# Substitutions in a nanobody against a bacterial cupin

The surface that the nanobody covered on its target, a cupin from Pseudomonadota, consisted mostly of β-strands and adjoining loops, with hydrophobic side chains lying among acidic ones. All structures and outcomes described here were computed, and none was measured in an experiment.

Target sequence: MLLPHITTDEHGHSLLGEVDLNMEPLGGFGGRDATYFRRIQAATQDVEYWRIGHALPGHFVDFAPTGASTFFAVFSGQMHMTVSNGESVQLARGDMMLAQDIAGQGHMTRFIGQEPCTYLMITMPGGFK

Starting nanobody: QVQLQESGGGLVQTGGSLRLSCKASGRTSSIYAVAWSRQAPGKQREFVASIRWNGNTKYYSGSVKGRFTVSRDNAKETVYLQMNDLKPEDSAVYYCAATTGRVRRYALEKYGYWGRGTQVTVSS

Residues are numbered sequentially along each chain, without an antibody numbering scheme. The binder's CDR2 and the framework residue after it met the target around P4 and from S88 to D95, while CDR3 reached L2, L16, E18, D20 and E87. Each variant was made from and compared with the reference, the best design up to that point, which at first was the starting nanobody.

## R102L and R104F

Together, R102L and R104F made predicted binding weaker. In CDR3, R102 had formed a salt bridge with target D20, whereas leucine lay against target L2. R104 had touched target L2 and E18 and hydrogen-bonded to the E18 backbone, but phenylalanine kept only the packing against E18. Removing positive charge beside these acidic residues may have been the cost, although neither substitution could be blamed individually. The reference was retained.

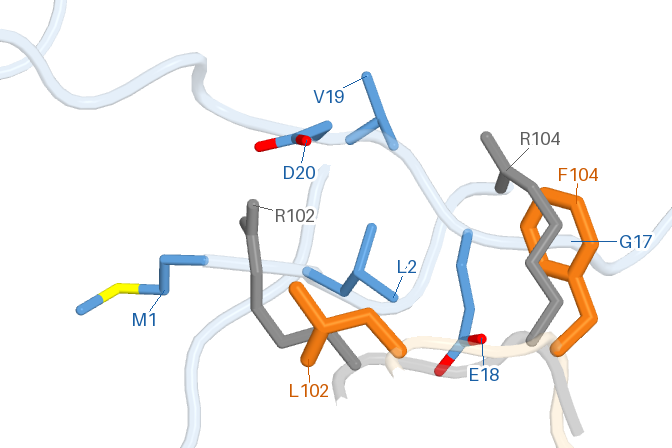
R102L and R104F near target L2, E18 and D20, with old side chains in gray, new ones in orange and target residues in blue. In every panel, a dashed line is a polar contact in that particular model; some don't hold up in repeat predictions, and the text doesn't count them.

## R105H

Against the target, the R105H variant was predicted to perform on par with the reference. This CDR3 arginine had formed salt bridges with target E18 and E87, rested on L16 and hydrogen-bonded to its backbone. The shorter histidine gave these up, but kept the backbone hydrogen bond to E18 and added packing and side-chain hydrogen bonding there. The new contacts may have offset the losses, and the substitution was not adopted.

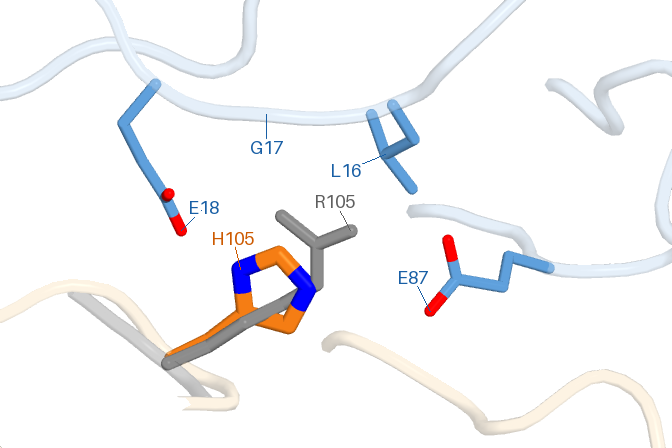
R105H beside target L16, E18 and E87.

## R52Y, G55N, R104Y and Y106G

Given R52Y, G55N, R104Y and Y106G, the variant was expected to fall far short of the reference in binding the target. Binder R52 and R104 had hydrogen-bonded to the backbones of target L2 and E18, respectively. Binder Y106 had engaged target E87, while G55 had no stable contact. The variant could not be placed reliably on the target, so its contacts offered no explanation, and it was discarded.

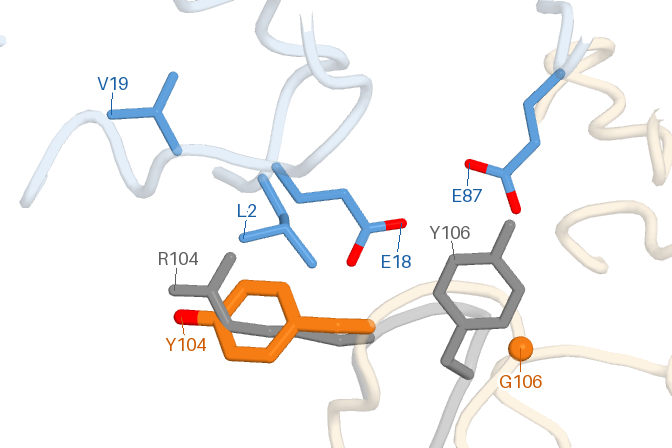
R104Y and Y106G with target L2, E18 and E87.

## Y59L

Y59L likely made the nanobody a much looser binder than the reference. The CDR2 tyrosine had nestled among target P4, L16, E18 and V89, and with leucine no dependable binding arrangement emerged. Leucine is hydrophobic but lacks the reach, flat ring and hydroxyl of tyrosine, so hydrophobicity alone was apparently insufficient here. Y59 stayed.

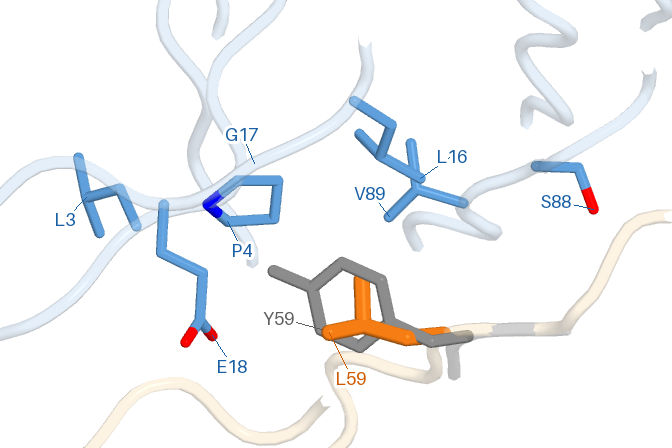
Y59L among target P4, L16, E18 and V89.

## N56W and R105L

The variant with N56W and R105L looked, in the prediction, like a far worse binder than the reference. In CDR2, N56 had touched target A92 and hydrogen-bonded to the R93 backbone. Tryptophan may have been too bulky for that loop, and leucine at binder position 105 had no polar group to offer target E18 or E87. The variant's placement was too uncertain to check either idea, and both substitutions were dropped.

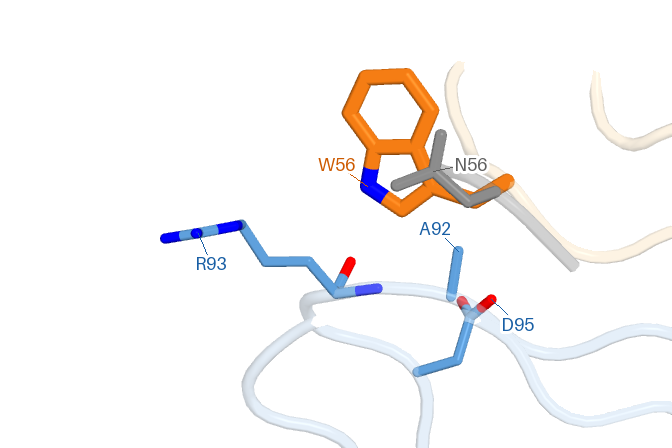
N56W beside target A92, R93 and D95.

## Y106G

The Y106G variant probably bound about as strongly as the reference, according to the prediction. The CDR3 tyrosine had leaned on target E87 and hydrogen-bonded to it, whereas glycine made no lasting contact. Meanwhile, the salt bridge with target E18 passed from binder R105 to R52. The tyrosine's contact with E87 therefore seemed dispensable, but removing it brought no advantage and the reference stood.

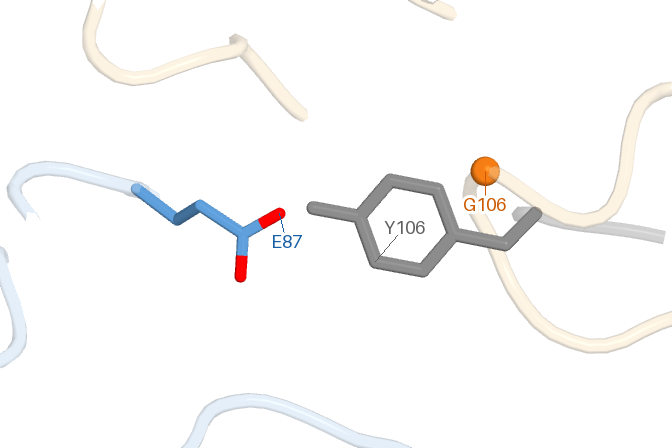
Y106G near target E87.

## T57I

T57I made predicted binding stronger. The CDR2 threonine had hydrogen-bonded to target D95 through both backbone and side chain. Isoleucine lost those bonds and instead fitted against target P4, L91 and D95. Both residues are β-branched, but isoleucine is larger and nonpolar, and covering hydrophobic surface was probably worth more than hydrogen bonds that water could also supply. The E18 salt bridge again moved from R105 to R52, as it had with Y106G without benefit. This variant became the reference.

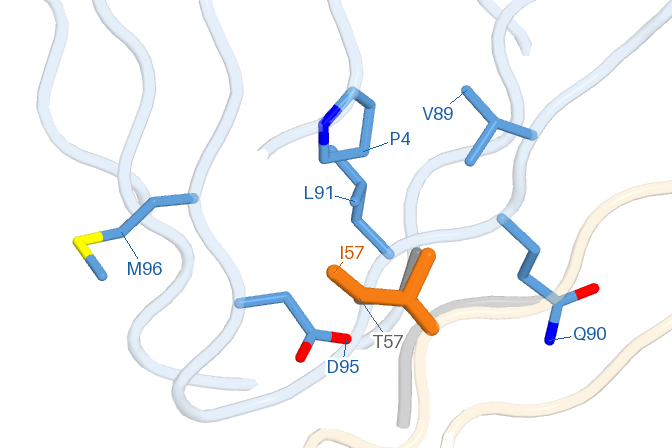
T57I against target P4, L91 and D95.

## R52K and R105Y

Against the target, the variant with R52K and R105Y was predicted to perform better than the reference. Lysine at CDR2 position 52 kept the salt bridge with target E18 but lost the hydrogen bond to the L2 backbone. Tyrosine at position 105 gave up the salt bridge with target E87, preserved the hydrogen bonds to L16 and E18, and lay along L16, G17 and E18. Binder I57 lost touch with target L91.

Glycine leaves a strand's backbone exposed, so a flat ring may have fitted well over G17 while lysine balanced the nearby charge. The two contributions could not be separated, and both substitutions were carried forward.

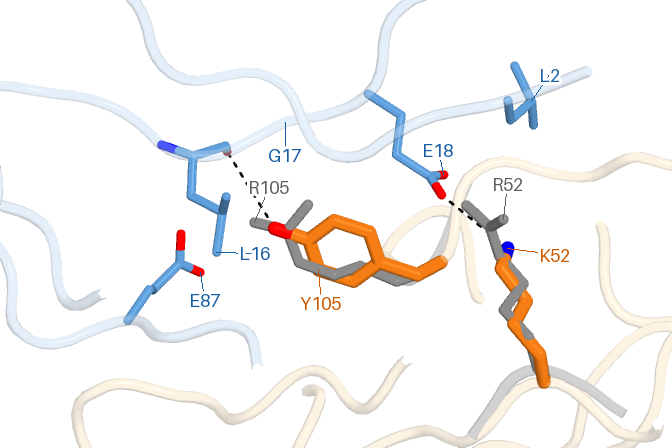
R52K and R105Y with target L2, L16, G17, E18 and E87.

## W53M, G55S, K58L and A107K

Given W53M, G55S, K58L and A107K, the variant was expected to surpass the reference in binding the target. Binder positions 53 in CDR2 and 107 in CDR3 made no persistent contact before or after, and the new S55 only grazed target D95. L58, like the lysine before it, lay against target Q90 and paired with it backbone to backbone.

The clearer changes occurred nearby. Binder K52 gained a hydrogen bond to the target L2 backbone, and the backbones of N56 and I57 bonded to target D95, although R104 stopped packing against E18. CDR2 may have settled more favorably, but no single substitution could be credited. All four entered the new reference.

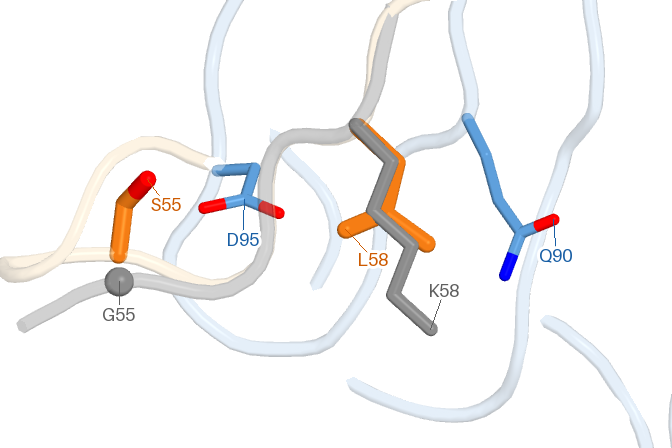
G55S and K58L beside target Q90 and D95.

## N56T, Y59S, Y105S and Y106N

N56T, Y59S, Y105S and Y106N likely made the nanobody a far looser binder than the reference, with no credible position on the target. Binder N56 had engaged target A92, R93 and D95, while Y106 had only brushed G17 and E18. Binder Y59, which now also hydrogen-bonded to E18, and Y105 had covered the surface around target L16. Replacing both rings with serine plausibly removed much of that packing. The reference was unchanged.

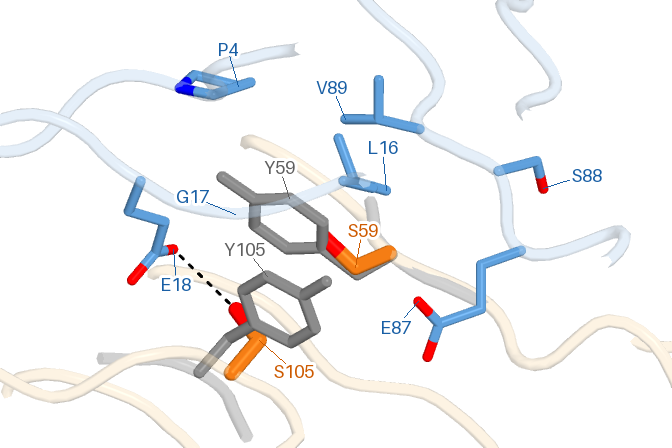
Y59S and Y105S near target P4, L16, G17, E18 and V89.

## R104Y

The R104Y variant looked like neither a better nor a worse predicted binder than the reference. By now the arginine lay against only target L2. Tyrosine kept that contact and added E18, while binder K52 lost its hydrogen bond to L2. Positive charge was apparently unnecessary at position 104 in this setting, but with no net gain, R104 remained.

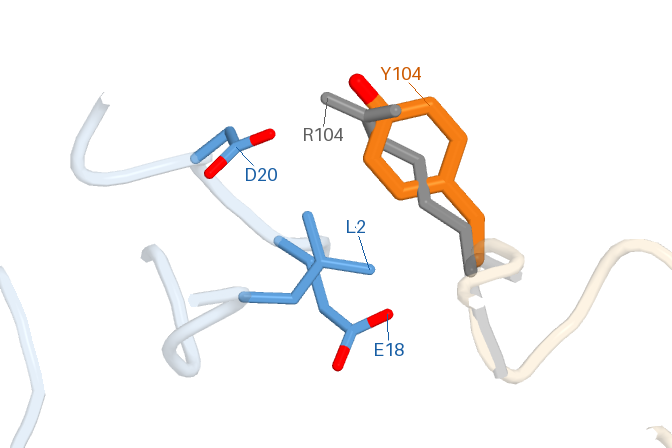
R104Y near target L2, E18 and D20.

## Y105H

The Y105H variant probably bound much less strongly than the reference, by the prediction. Histidine touched and hydrogen-bonded to target E18 but no longer covered L16 and G17. Binder Y59 lost its hydrogen bond to E18, and R102 and R104 lost their packing against target L2.

Histidine had matched arginine here in the starting design, but it now replaced tyrosine in an altered interface. The larger ring may have come to support neighboring contacts as well as its own, and it was kept.

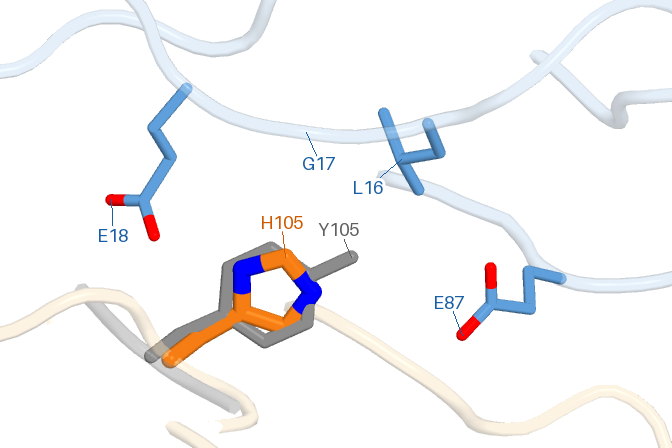
Y105H against target L16, G17 and E18.

## Y32R, L58M, R102I and Y105W

Together, Y32R, L58M, R102I and Y105W made predicted binding weaker. Binder position 32, in CDR1, lost a marginal contact with target L2, while M58 preserved the interactions with Q90. I102 still touched L2 but could not form the salt bridge with target D20. W105 lay on target L16, E18 and E87 but left G17. As with R102L, losing the D20 salt bridge was a plausible but unisolated cause. None of these substitutions was kept.

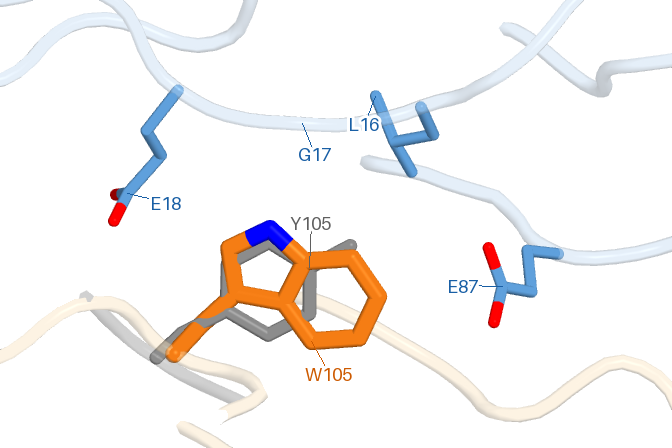
Y105W beside target L16, G17, E18 and E87.

## R102F, V103S, R104E and Y105T

Against the target, the variant with R102F, V103S, R104E and Y105T was predicted to perform far worse than the reference, and no reliable complex emerged. These CDR3 substitutions removed the partner of target D20 and the ring over L16 and G17. They also replaced V103, which had lightly touched target L2 and E18, and introduced negative charge near E18 and D20. Lost packing and repulsion may both have contributed, and the variant was set aside.

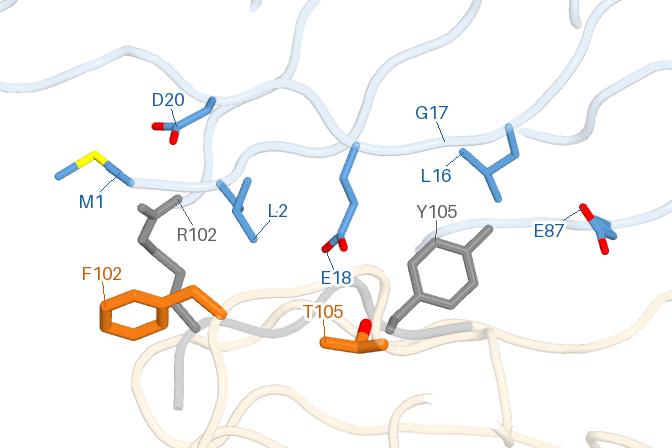
R102F and Y105T with target L2, L16, G17, E18 and D20.

## N56H and Y59L

Given N56H and Y59L, the variant was expected to fall far below the reference in binding the target. Histidine reproduced the asparagine's contacts with target A92, R93 and D95. Leucine still reached target L16 and V89 but lost P4 and E18, and binder Y105 lost its packing against L16 and G17. Together with the earlier result for Y59L alone, this pointed to position 59 as the likely cause. The reference stood.

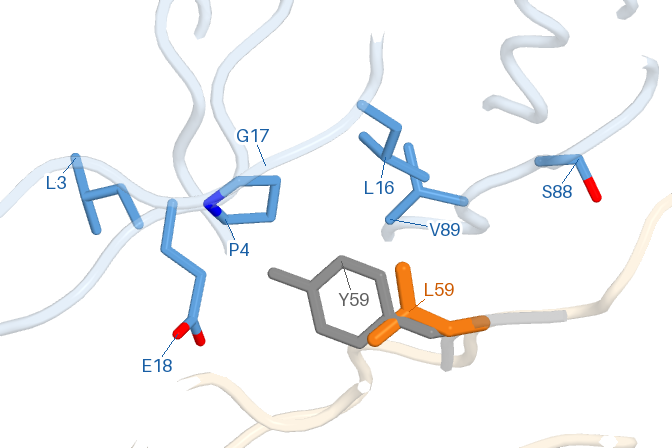
Y59L near target P4, L16, E18 and V89.

## N56S and Y106I

N56S and Y106I likely made the nanobody a looser binder than the reference. Serine kept the backbone hydrogen bond to target D95 but lost A92 and R93. Isoleucine gave up the tyrosine's faint contact with target G17 and E18, and binder Y105 slipped off L16. Because Y106 had earlier seemed dispensable, the shorter side chain at position 56 was the likelier cause, though it was not tested alone. Neither substitution was adopted.

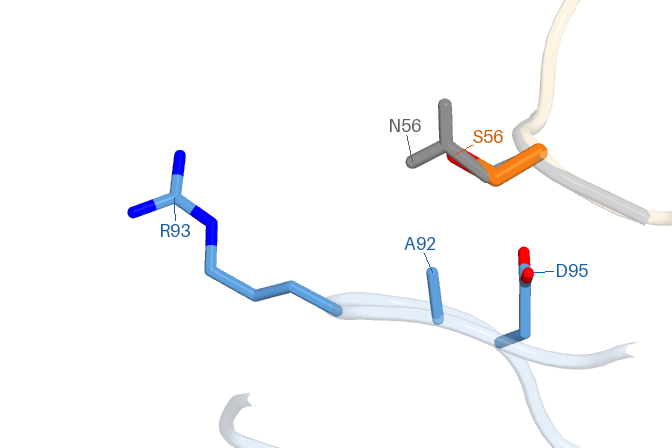
N56S beside target A92, R93 and D95.

## The final design and the target's preferences

The best design carried R52K, W53M, G55S, T57I, K58L, R105Y and A107K. It was predicted to bind far better than the starting nanobody, with a confidently modelled interface.

Final nanobody: QVQLQESGGGLVQTGGSLRLSCKASGRTSSIYAVAWSRQAPGKQREFVASIKMNSNILYYSGSVKGRFTVSRDNAKETVYLQMNDLKPEDSAVYYCAATTGRVRYYKLEKYGYWGRGTQVTVSS

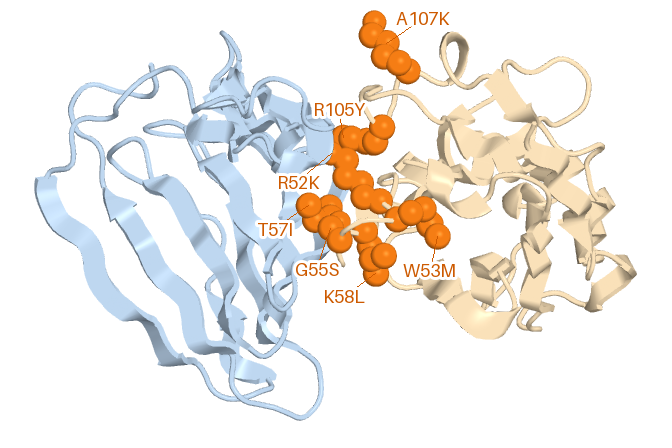
The final complex, with the target in pale blue, the binder in pale orange and side chains that differ from the start as orange spheres.

The predictions favored tyrosines at binder positions 59 and 105, covering target P4, V89 and the strand from L16 to E18. They also favored a branched hydrophobic side chain at position 57, against P4 and D95. Backbone pairing from binder positions 58 and 60 to target Q90 and S88 accompanied this packing. With less direct evidence, they favored lysine at 52 for target E18, arginine at 102 for D20, and a side chain such as asparagine at 56, able to reach A92 and hydrogen-bond to the R93 backbone. Positions 104 and 106 appeared more tolerant.

The changes most clearly disfavored were smaller side chains in place of Y59 or Y105. Combinations that removed the charge at 102, put an acid at 104, or placed tryptophan, threonine or serine at 56 also fared worse in the predictions, although the share of each substitution remained uncertain.